# Variants of a Nanobody Against a C-type Lectin Domain-Containing Protein

The target is a C-type lectin domain-containing protein from Eutheria.

Target sequence: CPSEWLKYQEKCYWFSNELKSWSDSYGYCLERNSHLVIIQDQFEMAFIQKNLKQSNYVWIGLNFTSQKRTWNWVDGSPFASKIFFIKGPATENSCAAIKGNKIYSETCSSVFKWICQFLSK

Starting nanobody sequence: EVQLAESGGGLVEPGGSLRLSCAASGRTFSEYLMGWGRQAPGKQRELVATINTIGVIYYVDSVKGRFTISRDNAKNTVYLQMNSLKPEDTAVYYCNARLLRGSRLGPPSWGQGTQVTVSS

Folding the sequences together gives this model.
């Protein structure tokens, strides 16, 4: 992984120190050849939580899209509702943040820290 | 490999509108994250808008509410509808494509660009 990125299995992660809206966080990651973090299982969630040093909301790569009227990971991966539960309303302006081991629906214009990821070689 | 050709640029007064088109050639257009970037004189290229394979859209704050990105997979085309144009939107606009598979983003492909000038 590049300098300042953490490695877990086949992924590289970057944890912001700044706050941005979901949309700006997504764009920030794209400009760095990455995307907002996609969390596939409880083990990955535990790794992320171990490396977070604060208890506030953190943006992840999941939002509610009006086109499909469903929660979608930003890479097109299916959201597995059996593994994770999203607390809060599902509306056009809803984006997902984590706090603790839980995923919350938040207004996309809210400003939080975020996590970028990409697959390592 | 994908090849990209932009069109629709021009000179427009502030408050006006333009629609940019990007025709893509090559296979598997539906697997690409498509987007638009722009480069103003003396500045670095910035990402303006993207639309991924499932319709997730990003806009840079300076264009939100004014620009609309869309794609037509049947025509292998991505569009940028630009409304309420401002002089600060003046730039060369580039189409962008990146192959997106299983959380892996491929390297970007850029078109040749189309000039947009907003001037009174």
């Amino acid at each position: 992984c590049p300098s300042e990125w953490l490695k877990y299995q086949e992924k590289c992660y970057w944890f912001s120190n700044e706050l941005k809206s979901w949309s700006d966080s997504y764009g920030y990651c794209l400009e760095r050849n990455s995307h907002l973090v996609i969390i596939q299982d409880q083990f990955e969630m535990a790794f992320i939580q171990k490396n977070l040093k604060q208890s506030n909301y953190v943006w992840i790569g999941l939002n509610f899209t009006s086109q499909k009227r469903t929660w979608n990971w930003v890479d097109g991966s299916p959201f597995a509702s059996k593994i994770f539960f999203i607390k809060g309303p599902a509306t056009e302006n809803s984006c997902a943040a984590i706090k603790g081991n839980k995923i919350y629906s938040e207004t996309c214009s809210s400003v939080f820290k975020w996590i970028c990821q990409f697959l390592s070689k | 490999e994908v090849q990209l050709a932009e069109s629709g640029g021009g000179l427009v007064e502030p408050g006006g509108s333009l629609r940019l088109s990007c025709a893509a050639s090559g296979r598997t257009f539906s697997e690409y994250l498509m987007g638009w970037g722009r480069q103003a004189p003396g500045k670095q290229r910035e990402l303006v808008a993207t639309i991924n394979t499932i319709g997730v859209i990003y806009y840079v704050d300076s264009v939100k509410g004014r620009f609309t990105i869309s794609r037509d997979n049947a025509k292998n085309t991505v569009y940028l509808q630009m409304n309420s144009l401002k002089p600060e939107d003046t730039a060369v606009y580039y189409c962008n494509a990146r192959l997106l598979r299983g959380s892996r983003l491929g390297p970007p492909s850029w078109g040749q660009g189309t000039q947009v000038t907003v001037s009174s």

Every structure and every outcome below is computed by a model that scores the interface; none is measured.

## R104V

The mutation R104V replaces a long, positively charged side chain in the nanobody's CDR3 with a small hydrophobic one. The variant is computed to be neither favorable nor unfavorable, so the starting design remains the best so far. (Numbering is sequential along each chain, not an antibody scheme.) Arg104 packs against the target's Leu119, and Val104 does the same, while the neighboring Ser103 loses its packing there. A likely reason for the even result is that a hydrophobic side chain also suits Leu119.

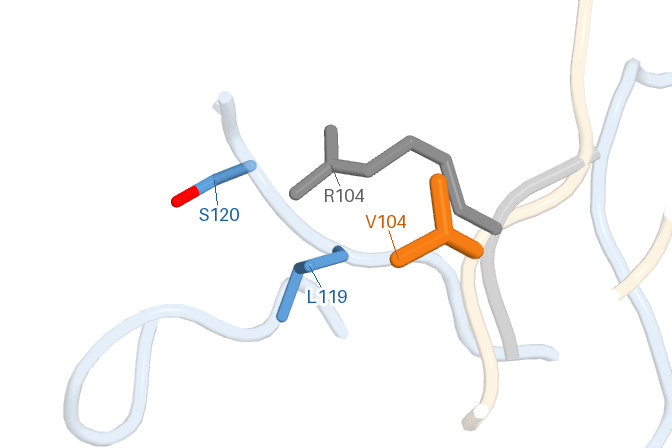
Close-up of R104V, with the old side chain in gray, the new one in orange, and target residues Leu119 and Ser120 in blue. In every panel, a dashed line is a polar contact in that particular model; the description keeps to bonds found in a majority of the models.

## N52Y + V56F + R98Y

This variant places three aromatic residues in the binder, two in CDR2 and one in CDR3. It is computed to be unfavorable, and the starting design is kept. There, the side chain of Asn52 hydrogen-bonds to the backbone of the target's Val74, Val56 packs on Trp22 and Tyr26, and Arg98 hydrogen-bonds to Asn33. The model does not settle on a reliable placement for the variant, so its new contacts cannot be read. Added bulk may be part of the problem, but the three mutations cannot be separated.

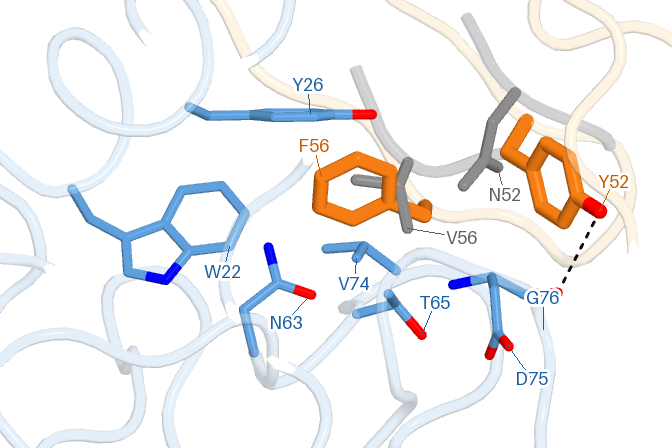
Close-up of V56F and N52Y, with target residues Trp22, Tyr26, Asn63, Thr65, Val74, Asp75 and Gly76.

## N52F

Here Asn52 alone changes, from a polar amide to a hydrophobic aromatic ring. N52F is computed to be unfavorable, and the starting design stands. The hydrogen bond from Asn52 to the backbone of Val74 disappears, and Phe52 packs on the target's Tyr26 instead. Nearby, Ile54 loses Asn72 and Val56 loses Tyr26, although Leu105 in CDR3 gains packing on Asn33 and Ser34. The probable cost is the polar contact, which a Phe side chain cannot replace.

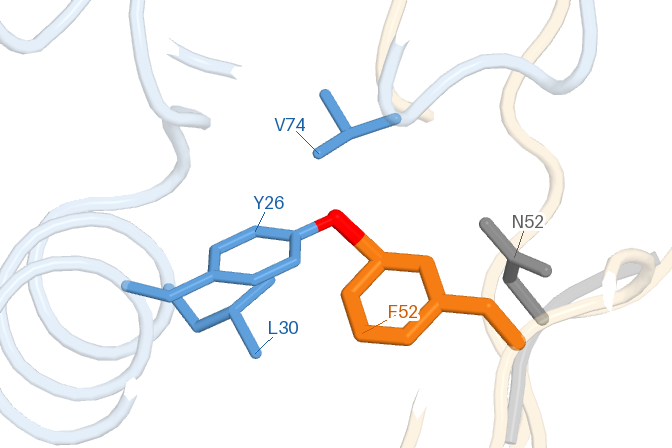
Close-up of N52F, with target residues Tyr26, Leu30 and Val74.

## Y58N

At the end of CDR2, Y58N exchanges a large aromatic side chain for a small polar one. This mutation, too, is computed to be unfavorable, leaving the starting design in place. Tyr58 packs on the target's Tyr26 and Gly27; Asn58 still reaches Tyr26 and adds Trp22, but Val56 loses its own packing on Tyr26. The number of contacts hardly falls, so the loss more plausibly reflects their quality: Asn offers no aromatic surface to Tyr26.

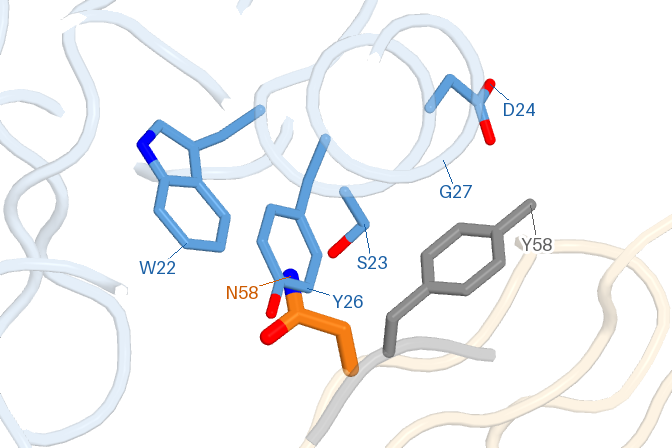
Close-up of Y58N, with target residues Trp22, Ser23, Asp24, Tyr26 and Gly27.

## Y58H + L100I + G102K

This variant combines one mutation in CDR2 with two in CDR3. Its computed effect is neutral, and the starting design is retained. His58 hydrogen-bonds to both the side chain and the backbone of the target's Ser23 and packs on Ser23, Asp24 and Gly27, in place of Tyr58's packing on Tyr26 and Gly27. Ile100 keeps Leu100's packing on Asp75, as expected for a hydrophobic residue of the same size. Lys102, like Gly102, makes only marginal contact with Asp75 and Leu119. Gains and losses may cancel among the three, so none can be judged alone.

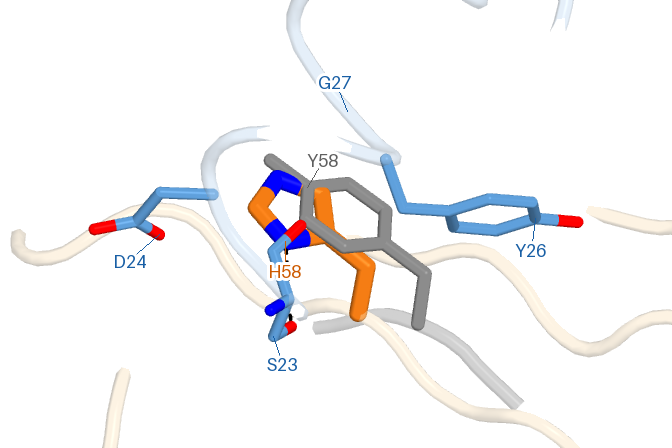
Close-up of Y58H, with target residues Ser23, Asp24, Tyr26 and Gly27.

## Y58F

Y58F removes only the hydroxyl group from Tyr58 and keeps the ring. The variant is computed to be on a par with the starting design, which is carried on unchanged. Phe58 holds the packing on the target's Tyr26 and Gly27 and adds Ser23. The hydroxyl therefore seems to contribute little here, whereas the aromatic ring suits a surface that includes Tyr26.

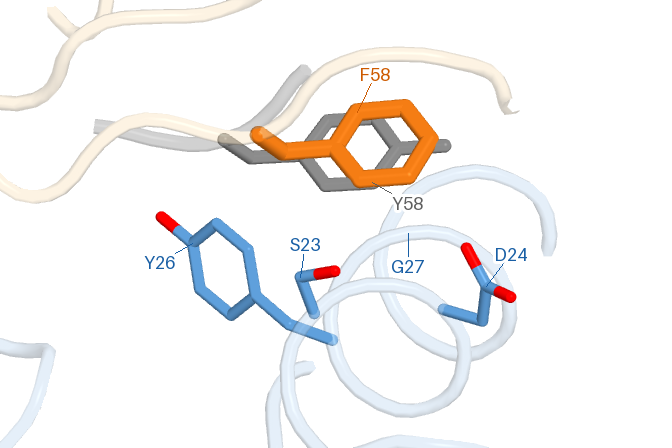
Close-up of Y58F, with target residues Ser23, Asp24, Tyr26 and Gly27.

## V56I

V56I lengthens a hydrophobic CDR2 side chain by one carbon. The mutation is computed to be favorable, and it is carried forward in the new best design so far. Val56 packs on the target's Trp22 and Tyr26; Ile56 keeps both and extends to Asn63 and Val74. The simplest inference is that a slightly larger hydrophobic side chain covers more of this mostly nonpolar patch.

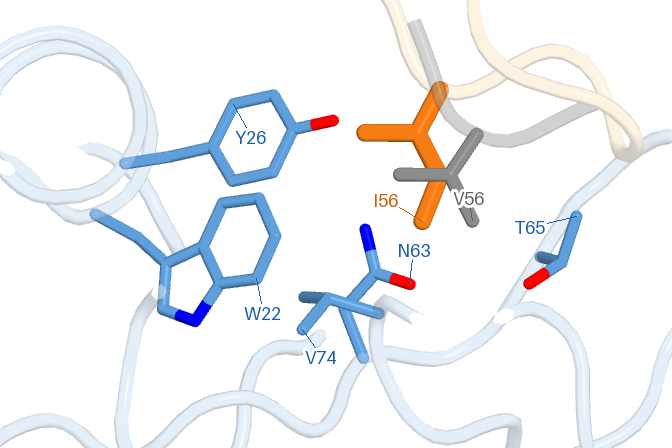
Close-up of V56I, with target residues Trp22, Tyr26, Asn63, Thr65 and Val74.

## N52D

With Ile56 in place, N52D swaps the amide of Asn52 for a negatively charged carboxylate of nearly the same size. It is computed to be strongly unfavorable, and the V56I design is kept. Asn52's hydrogen bond to the backbone of Val74 is lost, and Asp52 makes only marginal contact with the target's Tyr26 and Val74. Because the two side chains are so similar in size, the added charge is the likely culprit.

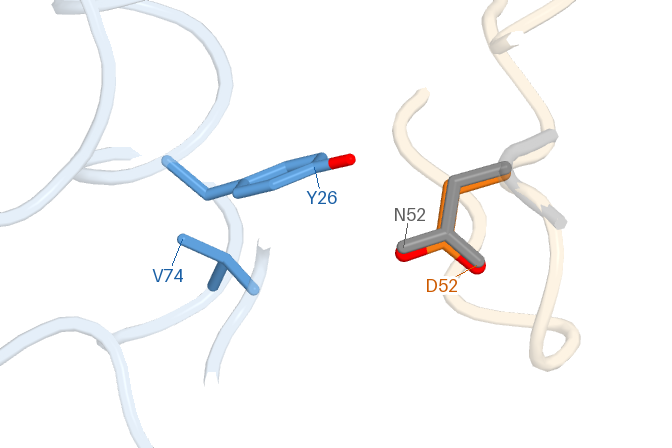
Close-up of N52D, with target residues Tyr26 and Val74.

## Y58V + L100S + G102K

This variant trims two side chains, at positions 58 and 100, and lengthens one at position 102. Together the mutations are computed to be unfavorable, so the V56I design stays. The whole binder shifts on the target. Val58 packs on Trp22 and Tyr26, but Ser100 no longer holds on to Asp75, and Lys102 lacks the backbone hydrogen bond that Gly102 makes to Asp75. Lost hydrophobic surface is a reasonable suspect, though the shift and the shared changes prevent assigning blame to any one mutation.

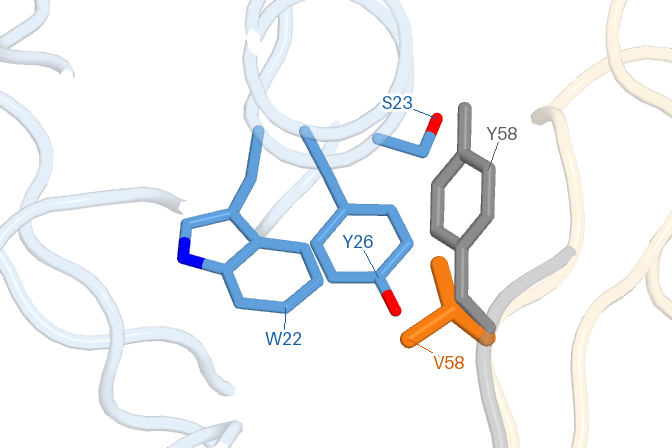
Close-up of Y58V, with the old binder laid onto the new pose and target residues Trp22, Ser23 and Tyr26.

## L33Y + I54Q + Y58T

Three mutations are made here, one in CDR1 and two in CDR2. The combination is computed to be strongly unfavorable, and the V56I design remains the best so far. In that design Leu33 lies at the edge of Tyr26 and Leu30, Ile54 packs on Thr65, Lys68, Asn72 and Gly76, and Tyr58 packs on Tyr26 and Gly27. The model finds no dependable placement for the variant, so no contact explains the result. Losing the aromatic ring at position 58 may contribute, but its share is unknown.

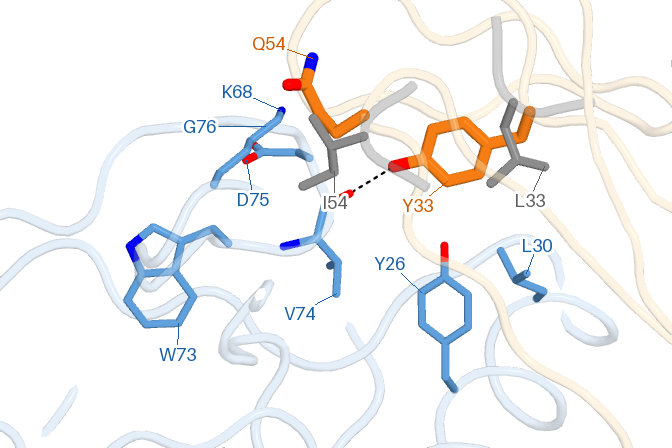
Close-up of I54Q and L33Y, with target residues Tyr26, Leu30, Lys68, Trp73, Val74, Asp75 and Gly76.

## R104P

R104P puts a rigid, uncharged residue into CDR3 of the V56I design. The change is computed to make no real difference, and the V56I design is retained. Arg104's packing on the target's Leu119 gives way to packing by Pro104 on Lys121. Elsewhere, the Arg98 side chain hydrogen-bonds to the backbone of Leu30, and Arg101 packs on Asp75 and Ser77. These gains may offset the lost contact with Leu119.

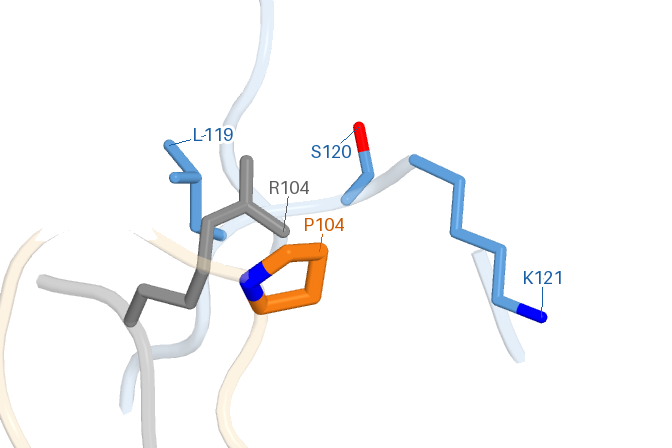
Close-up of R104P, with target residues Leu119, Ser120 and Lys121.

## G102R

G102R gives a bare CDR3 position a long, positively charged side chain. This variant is computed to be favorable, and the mutation joins V56I in the new best design so far. The backbone hydrogen bond from residue 102 to the target's Asp75 persists, and the backbone of Ser103 adds another. A positive charge may suit the acidic Asp75, but no salt bridge from Arg102 is seen, and the two combinations containing Lys102 brought no gain, so this reason is tentative.

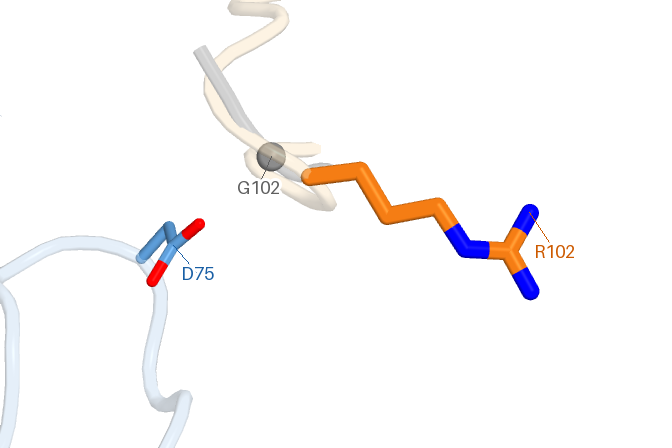
Close-up of G102R, with target residue Asp75.

## T53Y + L100K + R102F

This variant adds an aromatic residue in CDR2, a charge at position 100, and a hydrophobic ring in place of the new Arg102. It is computed to be strongly unfavorable, and the design with V56I and G102R stands. Tyr53 packs on Asp75, and Lys100 hydrogen-bonds to that residue's backbone, but Leu100's packing on His35 and Asp75 is gone. Phe102 has no lasting contact with the target, and Ile54 and Ile56 each lose a neighbor. Replacing hydrophobic and charged side chains with unlike ones probably hurts, but the contributions cannot be divided.

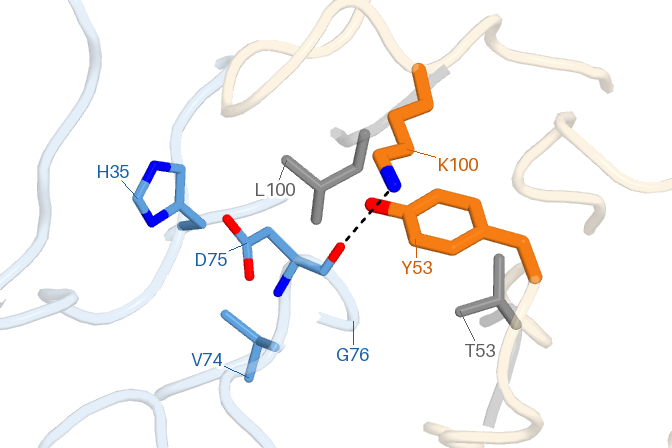
Close-up of L100K and T53Y, with target residues His35, Val74, Asp75 and Gly76.

## R104P, with Arg102 present

The same R104P mutation is now made in the design carrying V56I and G102R. This time it is computed to be unfavorable, and that design is kept. Arg104 packs on the target's Leu119 and its side chain hydrogen-bonds to the backbone of Lys121; Pro104 only grazes Leu119. Backbone hydrogen bonds from Arg102 to Asp75 and from Ser103 to His35 also vanish. Proline cannot supply the side-chain hydrogen bond, which may be why it costs more in this setting.

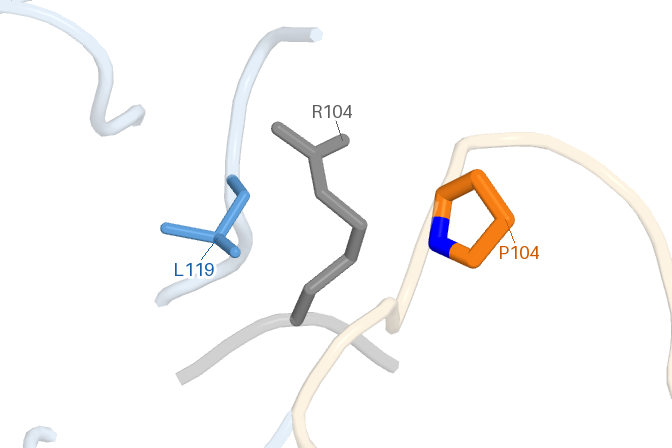
Close-up of R104P, with the old binder laid onto the new pose and target residue Leu119.

## I54S + L105G + G106A

The last variant shrinks two hydrophobic side chains, at positions 54 and 105, and adds a methyl group at position 106. Together these mutations are computed to be favorable, and all three are carried forward. Ser54 keeps only Asn72 of Ile54's four neighbors, and Gly105 gives up Leu105's packing on Asn33 and Ser34. In return, Leu47 packs on Leu30 and its backbone hydrogen-bonds to Glu31, while the Arg98 side chain moves from Asn33 to the backbone of Leu30. Several CDR3 backbone hydrogen bonds are lost, so the contacts do not clearly explain the gain. Small residues may let the loops settle differently, but no single mutation can be credited.

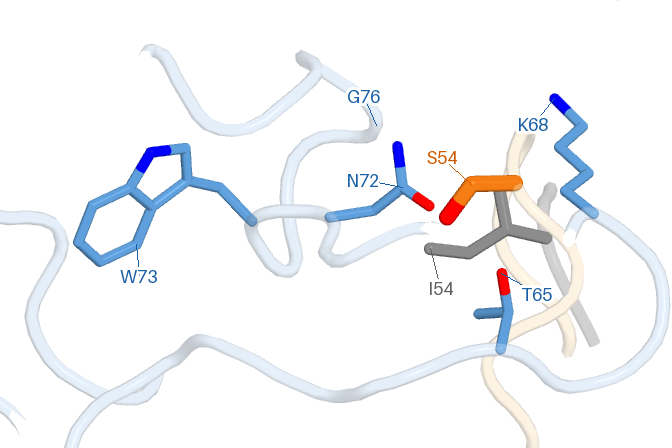
Close-up of I54S, with target residues Thr65, Lys68, Asn72, Trp73 and Gly76.

## The final design

The best design overall carries V56I, G102R, I54S, L105G and G106A, and is computed to be far more favorable than the start.

Final nanobody sequence: EVQLAESGGGLVEPGGSLRLSCAASGRTFSEYLMGWGRQAPGKQRELVATINTSGIIYYVDSVKGRFTISRDNAKNTVYLQMNSLKPEDTAVYYCNARLLRRSRGAPPSWGQGTQVTVSS

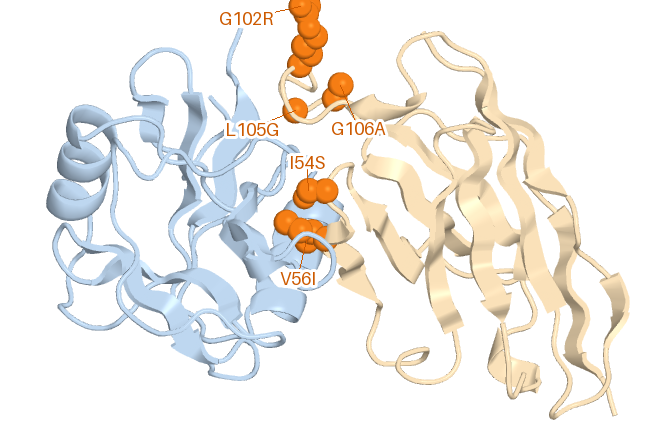
The whole final complex, with the target in pale blue, the binder in pale orange, and the side chains that differ from the start as orange spheres.

## What this target wants from a binder

The predictions favor a CDR2 that pairs one precise polar contact with well-fitted hydrophobic ones. Position 52 calls for Asn, which hydrogen-bonds to the backbone of the target's Val74; Phe and Asp both fare worse alone, Asp by far. Position 56 favors Ile, which fills the patch around Trp22, Tyr26 and Val74. Position 58 favors an aromatic ring against Tyr26 and Gly27: Phe matches Tyr, Asn does not, and His is tolerated in one combination.

In CDR3, the predictions favor keeping a hydrophobic residue at position 100, near His35 and Asp75, though Ser and Lys were tried there only alongside other mutations. Arg is favored at 102, for reasons that remain uncertain. Arg at 104 is the safe choice near Leu119 and Lys121: Val and Pro are neutral in earlier designs, but Pro is unfavorable once Arg102 is present. In the final model, Arg101 also forms a salt bridge with Asp75, and Arg98 reaches the backbone of Leu30.

Small residues at 54, 105 and 106 are favored as a set, not individually proven. The clearest things to avoid are a negative charge at 52 and the loss of the ring at 58. Groups of simultaneous changes across the CDRs often score poorly too, but they reveal little about which residue is at fault.